Target, UDP-N-acetylglucosamine acyltransferase from Stenotrophomonas: MKKFLFAAIIAASLVGCTTNPPLNFSVPNVGVSSKKIDGELKSLTVTLARPDEAKGKIPAQAQHEVPQMWQNALTEALNKMAVFRDDAPVKLSLSVKILAIDIPSFGASMTTKTIARYELIDRATGSIVYTQDVSASGEVPFNYAFAGVIRARESISRSAQNNIAQFLQALETVDISKPMFPNKQEAP

Starting nanobody binder, numbered sequentially along the chain: QVQLVESGGSLVQPGGSLRLSCAASGRTSNINTMGWFRQAPGKEREFVAAISLSDGVTNYADSAKGRFTLSRDNTKNTVYLQMNSLKPDDTAVYYCAAADSTYRGGVLTEKHYWGQGTQVTVSS

Folding the sequences together gives this model.
Amino acid sequence: MKKFLFAAIIAASLVGCTTNPPLNFSVPNVGVSSKKIDGELKSLTVTLARPDEAKGKIPAQAQHEVPQMWQNALTEALNKMAVFRDDAPVKLSLSVKILAIDIPSFGASMTTKTIARYELIDRATGSIVYTQDVSASGEVPFNYAFAGVIRARESISRSAQNNIAQFLQALETVDISKPMFPNKQEAP
Amino acid sequence: QVQLVESGGSLVQPGGSLRLSCAASGRTSNINTMGWFRQAPGKEREFVAAISLSDGVTNYADSAKGRFTLSRDNTKNTVYLQMNSLKPDDTAVYYCAAADSTYRGGVLTEKHYWGQGTQVTVSS
């Protein structure tokens, strides 16, 4: 029979199945922005929506890892993008609220949809100077993996990556001295 | 619980053909993928072919493309692997595999099922 599987089965049968495949929200190919927002980012916080705020499903398991992973990926991307100034007089907070993580029905191709609210807040006044609900999806084709759970988890990662990437693209046109609704806003 | 039963493994000459079958029984409603893996002596198990049970989409390993065809009985949870132009390098134990993936309370759960294997030997 399968030699490595027998050894793995003996160990796995005593401790339960498994490690879940790791999620990865890191956005690929983020370059330095040619534009600057005339504000300094002082804090970044990602949270899950409360049930009365949600715009879709939020799996219970998400509470353990997803906000921190989203925050880490977004921080990494914003550092690479360098879109905020280091010494601007306007000090900003970025608040992100995850409103939905709609995990797919299992099939050959799997798609996760995410909705997140991104808000830039002027720390001196408490005013929201930018707000956008970003909807994004991540699709994983059948040839990605045999197991549907692996495809589904990858679709979560791709959706989060695409959600963050859409926000980064919107930041390229943000002017905190003008109306806050960007011209390019949402994935389908 | 799901049980997978393979059949059709045999000794065949190079250039010959075989058809493998795998029947799934038990609680099969959450199985979304079925397929075949193989393991030659002293080698790691390798992917051969898979089919999505919901829409019939297939995927083949490079070693199988053009020679093997995976199909499904549309009224039963049975899959078939038609193997043509067999080569000595195709000699292996062939395992049927199924993936059962569900959501429970927002938690992704994963179960894999394997058959006992069927021996395919390609030798002159």

Nothing was measured in a laboratory; all structures and effects were computed predictions.

## Round 1

For p.Ser52Ala/p.Val107Glu, the prediction was better binding than the starting nanobody, and the variant became the working design. In CDR2, Ala52 lay against target Ala108 and Phe142, as serine had. In CDR3, Val107 had rested on target Gln61, which the charged glutamate only grazed. These contacts did not explain the gain.

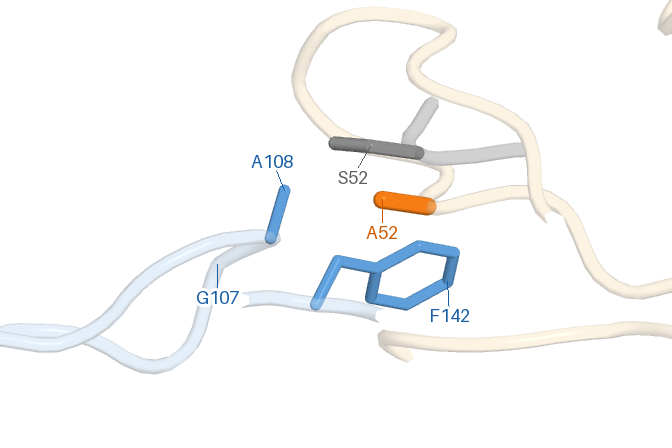
The p.Ser52Ala site, with the old side chain in gray, the new one in orange, and target Gly107, Ala108 and Phe142 in blue. Throughout, dashed lines are the polar contacts of just the one model drawn; the text follows the consensus of the predictions, so the two can differ.

## Round 2

The affinity of p.Leu108Tyr/p.His112Ile was estimated to be close to that of the working design, which was retained. In CDR3, Tyr108 kept leucine's contacts with target Phe106, Val149 and Ala152 and added Arg153, while Ile112 reached target Phe146. Binder positions 106 and 108 lost their backbone hydrogen bonds to target Gln61, so gains and losses may have cancelled.

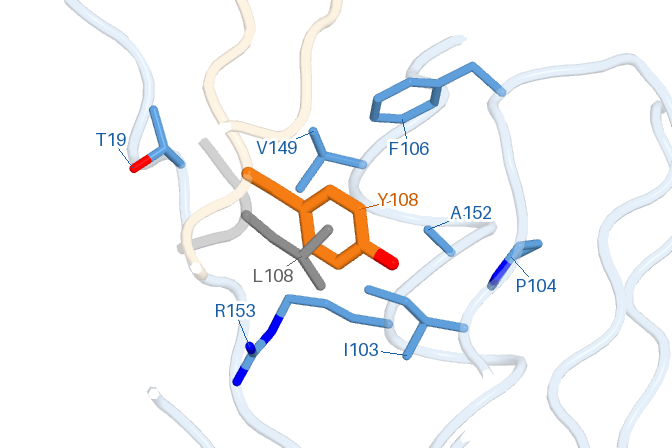
The p.Leu108Tyr site among target Phe106, Val149, Ala152 and Arg153.

## Round 3

The p.Thr33Gly/p.Ile51Val mutant was classified as strongly reducing predicted affinity and was discarded. Thr33 in CDR1 had contacted target Phe142 and Phe146, whereas Ile51 in CDR2 had been peripheral. The variant could not be placed reliably. Glycine may have removed support for the aromatic rings, although its effect was not isolated.

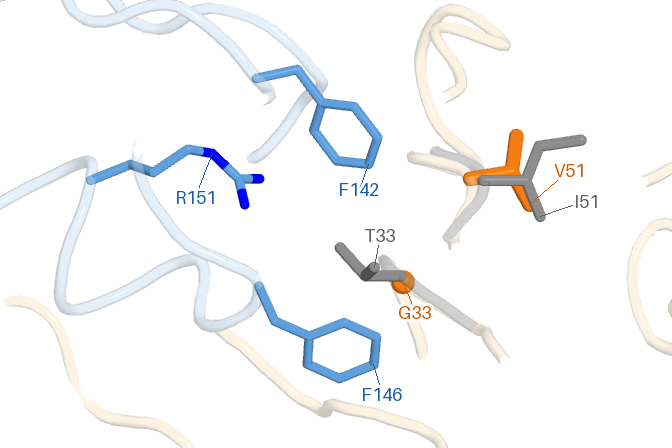
The p.Thr33Gly/p.Ile51Val variant overlaid on the earlier pose, with target Phe142, Phe146 and Arg151.

## Round 4

Carrying p.Asp55Gly/p.Gly106Leu, the nanobody was predicted to bind far more weakly than the working design. CDR2 position 55 lost a marginal contact with target Ala108. In CDR3, Gly106 had formed a backbone hydrogen bond with target Gln61; leucine instead met target Pro59, Ala62 and Ile103, and its backbone bonded to Arg153. The binder shifted, suggesting that the added bulk did not fit the earlier arrangement.

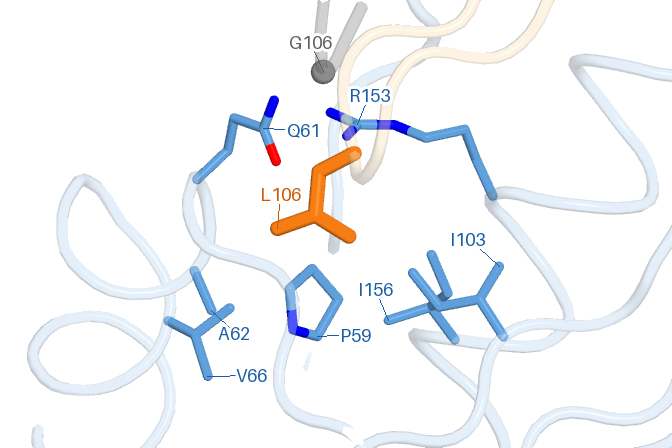
The p.Gly106Leu site near target Pro59, Gln61, Ala62 and Ile103, with the old binder overlaid on the new pose.

## Round 5

For p.Thr33Phe/p.Ser54Gln, the computed call was far worse binding, and no dependable pose emerged. Ser54 in CDR2 had only skirted target Gly107 and Ala108. A phenyl ring at binder position 33 may have crowded target Phe142 and Phe146, where the compact threonine had fitted, but the glutamine could also have contributed.

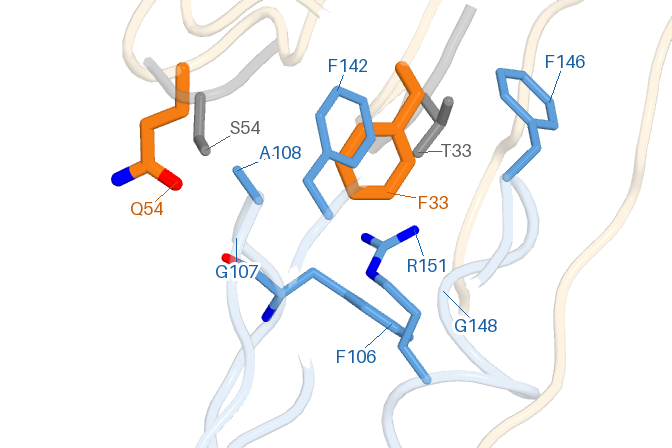
The p.Thr33Phe/p.Ser54Gln sites beside target Gly107, Ala108, Phe142 and Phe146.

## Round 6

The affinity of p.Glu107Thr/p.Leu108Ser was estimated to be lower than that of the working design. Binder position 107 remained peripheral. Ser108 gave up leucine's packing against target Phe106, Val149 and Ala152, and its backbone bonded to target Asn20 instead of Gln61 as the binder moved. A small polar side chain probably covered this hydrophobic patch poorly.

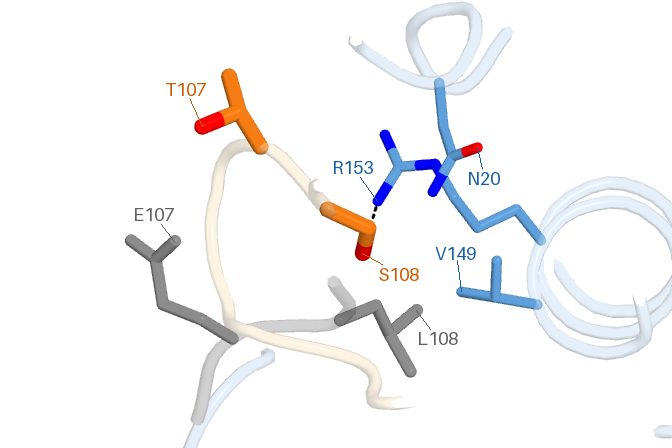
The p.Glu107Thr/p.Leu108Ser sites near target Asn20, Val149 and Arg153, with the old binder overlaid on the new pose.

## Round 7

The CDR3 mutant p.Ala99Leu/p.Glu110Val/p.Tyr113Leu was classified as sharply lowering predicted affinity, and its placement was uncertain. Ala99 had touched target Phe146, while binder Tyr113 had no stable partner. Glu110 had hydrogen-bonded to the backbone of target Gly148 and Val149. A valine side chain cannot make such bonds, which offered one plausible cause.

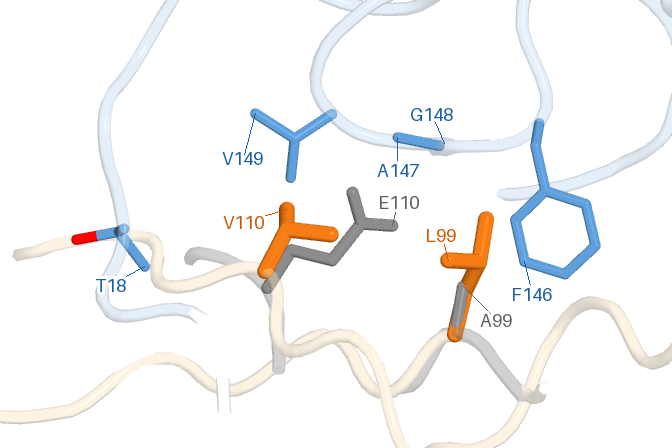
The p.Ala99Leu/p.Glu110Val sites overlaid on the earlier pose, with target Phe146, Gly148 and Val149.

## Round 8

With p.Tyr103Ile/p.Leu108Tyr, the nanobody was predicted to bind more strongly, and both mutations entered the working design. Binder residue 103 moved from target Pro59 and Ile103 to Ser105 and Phe106. Binder Tyr108 preserved leucine's hydrophobic contacts, added target Ile103 and hydrogen-bonded to the backbone of target Pro104. A ring with a polar tip seemed to suit this patch. However, Tyr108 had brought neither that bond nor a net gain in round 2, so its value may have depended on the accompanying mutation.

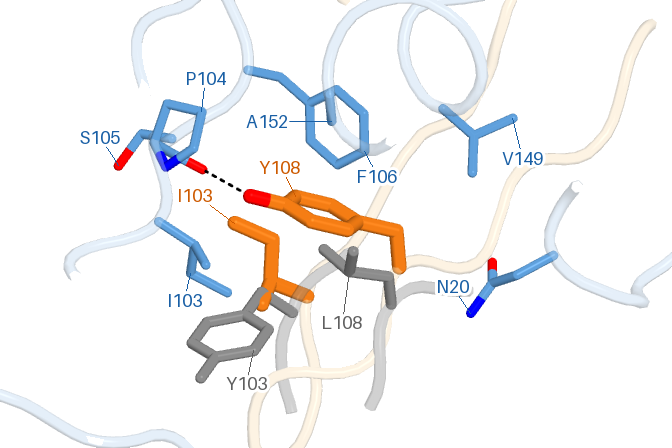
The p.Tyr103Ile/p.Leu108Tyr sites with target Ile103, Pro104, Ser105, Phe106 and Val149.

## Round 9

For p.Asp55Lys/p.Ser101Asp, the prediction was far worse binding than the new working design. Binder Lys55 found no lasting partner. Ser101 in CDR3 had lain against target Phe106, but aspartate only brushed target Gly148 in a shifted pose. A charge beside the aromatic ring may have been unfavorable.

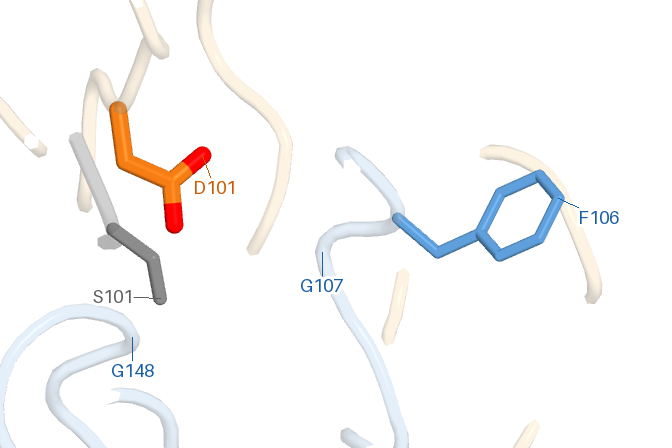
The p.Ser101Asp site with target Phe106, Gly107 and Gly148.

## Round 10

The affinity of p.Gly35Lys/p.Ile51Leu/p.Asp55Ala was estimated to be far below that of the working design. The original residues had made only faint contact with target Phe146, Phe142 and Ala108, respectively, and the variant had no trustworthy pose. Replacing the CDR1 glycine may have forced a long, charged side chain into the space around target Phe146.

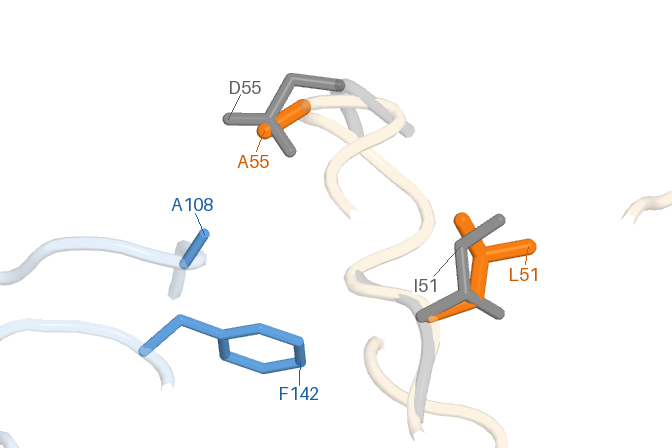
The p.Ile51Leu/p.Asp55Ala sites overlaid on the earlier pose, with target Ala108 and Phe142.

## Round 11

The p.Asn32Ile/p.Gly35Tyr/p.Ser54Asn mutant was classified as greatly reducing predicted affinity and could not be positioned with confidence. Asn32 in CDR1 had rested against target Phe106, while binder Ser54 had been marginal. A second loss involving binder Gly35 suggested that target Phe146 needed the room glycine left, although neither round changed that position alone.

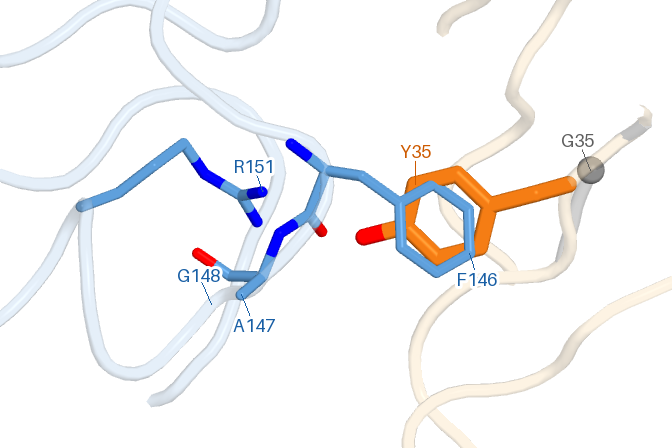
The p.Gly35Tyr site overlaid on the earlier pose, with target Phe146, Ala147, Gly148 and Arg151.

## Round 12

Carrying p.Ala98Gly/p.Tyr108Trp, the nanobody was expected to bind more weakly than the working design. CDR3 position 98 stayed at the fringe of target Phe146. Trp108 covered the same hydrophobic residues as tyrosine but lacked the bond to target Pro104, and the pose shifted. The larger ring apparently did not make up for the missing hydroxyl.

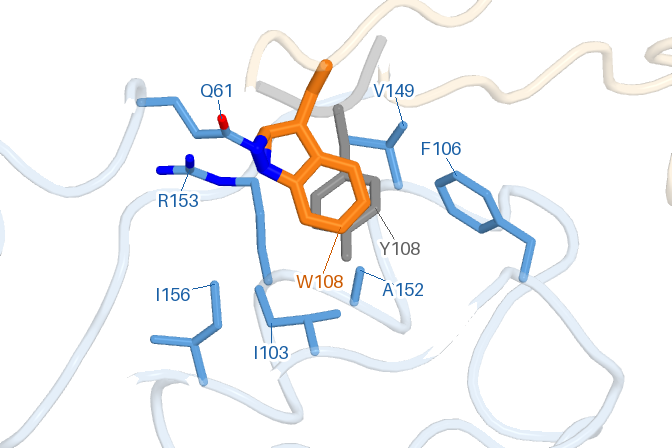
The p.Tyr108Trp site among target Gln61, Ile103, Phe106, Val149 and Ala152.

## Round 13

For p.Asn59Tyr/p.Ala98Val/p.Gly106Val, the computed call was far worse binding. Tyr59 in CDR2 still met target Phe142 and Asn143, and binder Val98 remained peripheral. Val106 gained packing against target Pro59, Ala62, Ile103 and Ile156, but binder Tyr108 lost target Ile103 and its bond to Pro104. As in round 4, replacing binder Gly106 may have created contacts at the expense of more useful ones.

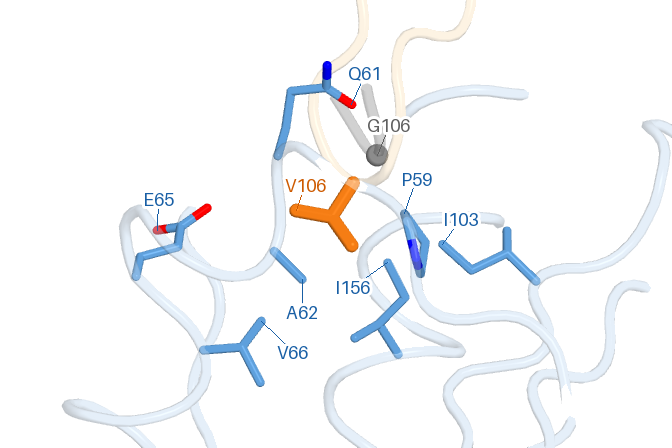
The p.Gly106Val site near target Pro59, Ala62, Ile103 and Ile156, with the old binder overlaid on the new pose.

## Round 14

The affinity of p.Val57Ser/p.Thr102Ser/p.Glu110Gly was estimated to be much lower than that of the working design. Ser57 loosened the CDR2 contact with target Ala108 and Phe142, while binder position 102 stayed marginal. Gly110 lost the hydrogen bonds to target Gly148 and Val149, and the binder moved. Together with round 7, this pointed to the glutamate as a likely anchor.

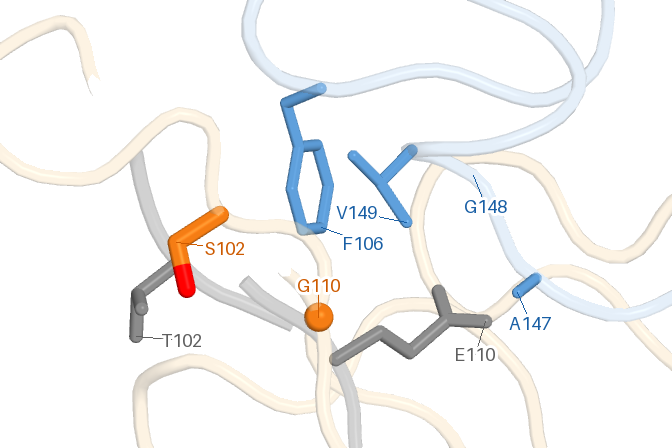
The p.Thr102Ser/p.Glu110Gly sites with target Phe106, Ala147, Gly148 and Val149.

## Round 15

The p.Ser101Gly/p.Tyr108Trp/p.Thr109Val mutant was classified as lowering predicted affinity. Binder positions 101, 103 and 109 all lost touch with target Phe106. Trp108 reached target Ser105, Met110 and Gly148 but again made no bond to Pro104. Its broader reach seemed a poor exchange for that bond and the enclosure of target Phe106.

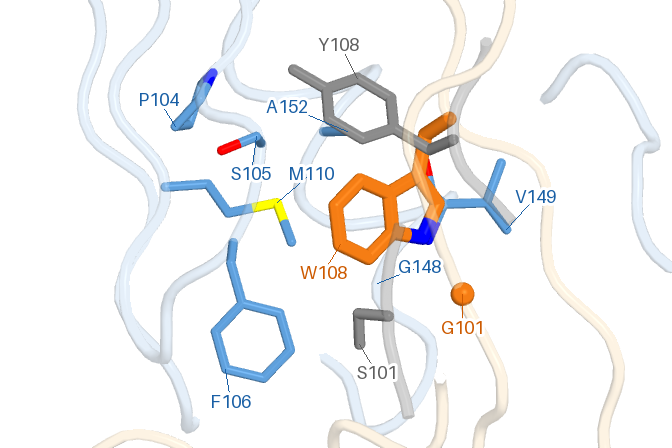
The p.Ser101Gly/p.Tyr108Trp sites with target Pro104, Ser105, Phe106 and Met110.

## Round 16

With p.Ser101Ile/p.Thr102Phe, the nanobody was predicted to bind far more weakly than the working design. Binder Ser101 had sat against target Phe106, with the neighboring threonine just within reach of it. Bulkier side chains may have overcrowded this stretch of CDR3, but no reliable pose was available to confirm it.

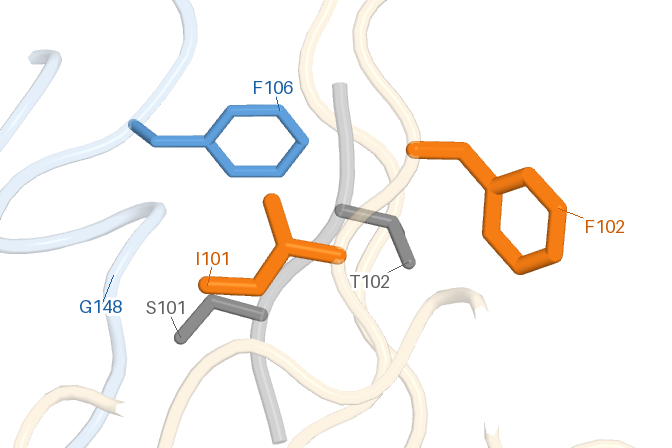
The p.Ser101Ile/p.Thr102Phe sites beside target Phe106 and Gly148.

## Round 17

For p.Ser29Phe/p.Ala52Ser/p.His112Ile, the prediction was better binding, and all three mutations joined the working design. Phe29 in CDR1 made no consistent contact. The restored Ser52 hydrogen-bonded to the backbone of target Ala108. Whereas His112 had grazed target Ala147, isoleucine settled against target Phe146, a good hydrophobic match. Either new interaction could have helped, although Ile112 had given no net gain as part of round 2.

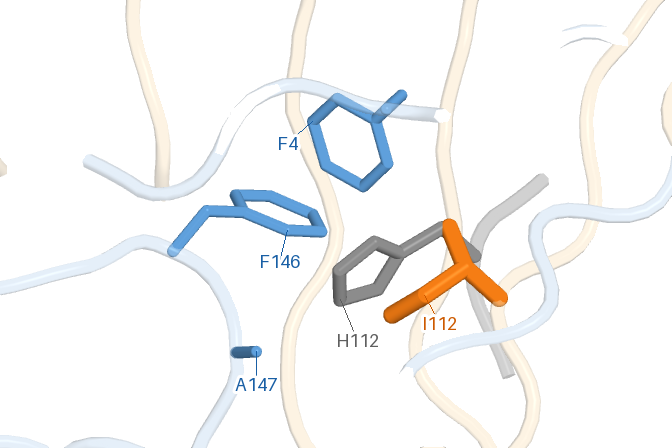
The p.His112Ile site with target Phe4, Phe146 and Ala147.

## Round 18

The affinity of p.Glu107Val/p.Ile112Thr was estimated to be lower than that of the working design. Val107 regained its contact with target Gln61, but the smaller, more polar Thr112 scarcely reached target Phe146, and binder Glu110 lost its packing against target Gly148. Reduced hydrophobic cover was a plausible cause, as was removal of the glutamate introduced in round 1.

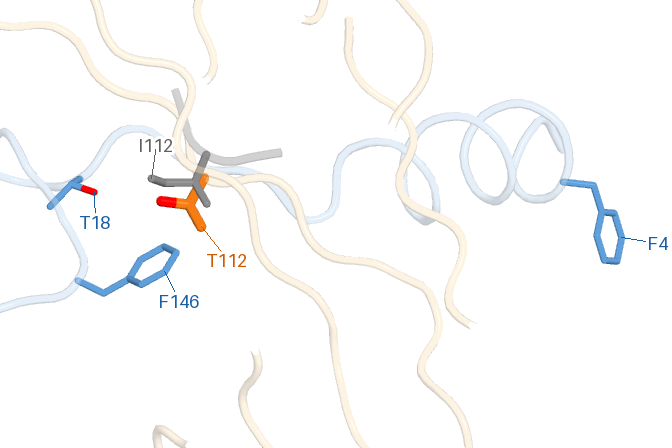
The p.Ile112Thr site with target Phe4, Thr18 and Phe146.

## Final design and target preferences

The best design came from round 17 and was predicted to bind far better than the start, with a confidently modelled interface. Its net mutations were p.Ser29Phe/p.Tyr103Ile/p.Val107Glu/p.Leu108Tyr/p.His112Ile.

Final sequence: QVQLVESGGSLVQPGGSLRLSCAASGRTFNINTMGWFRQAPGKEREFVAAISLSDGVTNYADSAKGRFTLSRDNTKNTVYLQMNSLKPDDTAVYYCAAADSTIRGGEYTEKIYWGQGTQVTVSS

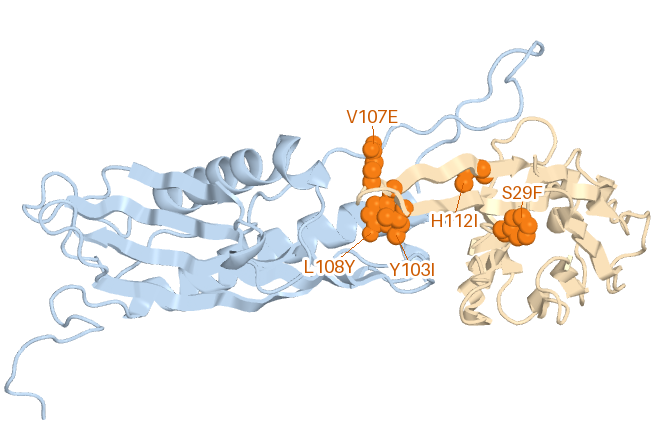
The final complex, with the target in pale blue, the binder in pale orange, and side chains that differ from the start as orange spheres.

The predictions favored a binder that fitted closely around the target's phenylalanines. Target Phe146 was held by binder Thr33, Phe37, Ala50, Ala97 and a hydrophobic Ile112. Target Phe142 met the compact binder residues Thr33, Ala50, Ser52 and Asn59, and target Phe106 was surrounded by binder Asn32, Ser101, Ile103 and Tyr108. Side chains able to hydrogen-bond to the target backbone were also favored, particularly tyrosine at binder position 108 and glutamate at 110, with Ser52 and Asp55 bonding from CDR2.

Because mutations always came in groups, preferences at single positions remained inferences. On the binder, the predictions favored keeping glycine at 35 and 106, threonine at 33 and a small, neutral serine at 101. They disfavored serine or tryptophan at 108, loss of the carboxylate at 110, and added bulk or charge at those small residues, even where it produced new contacts.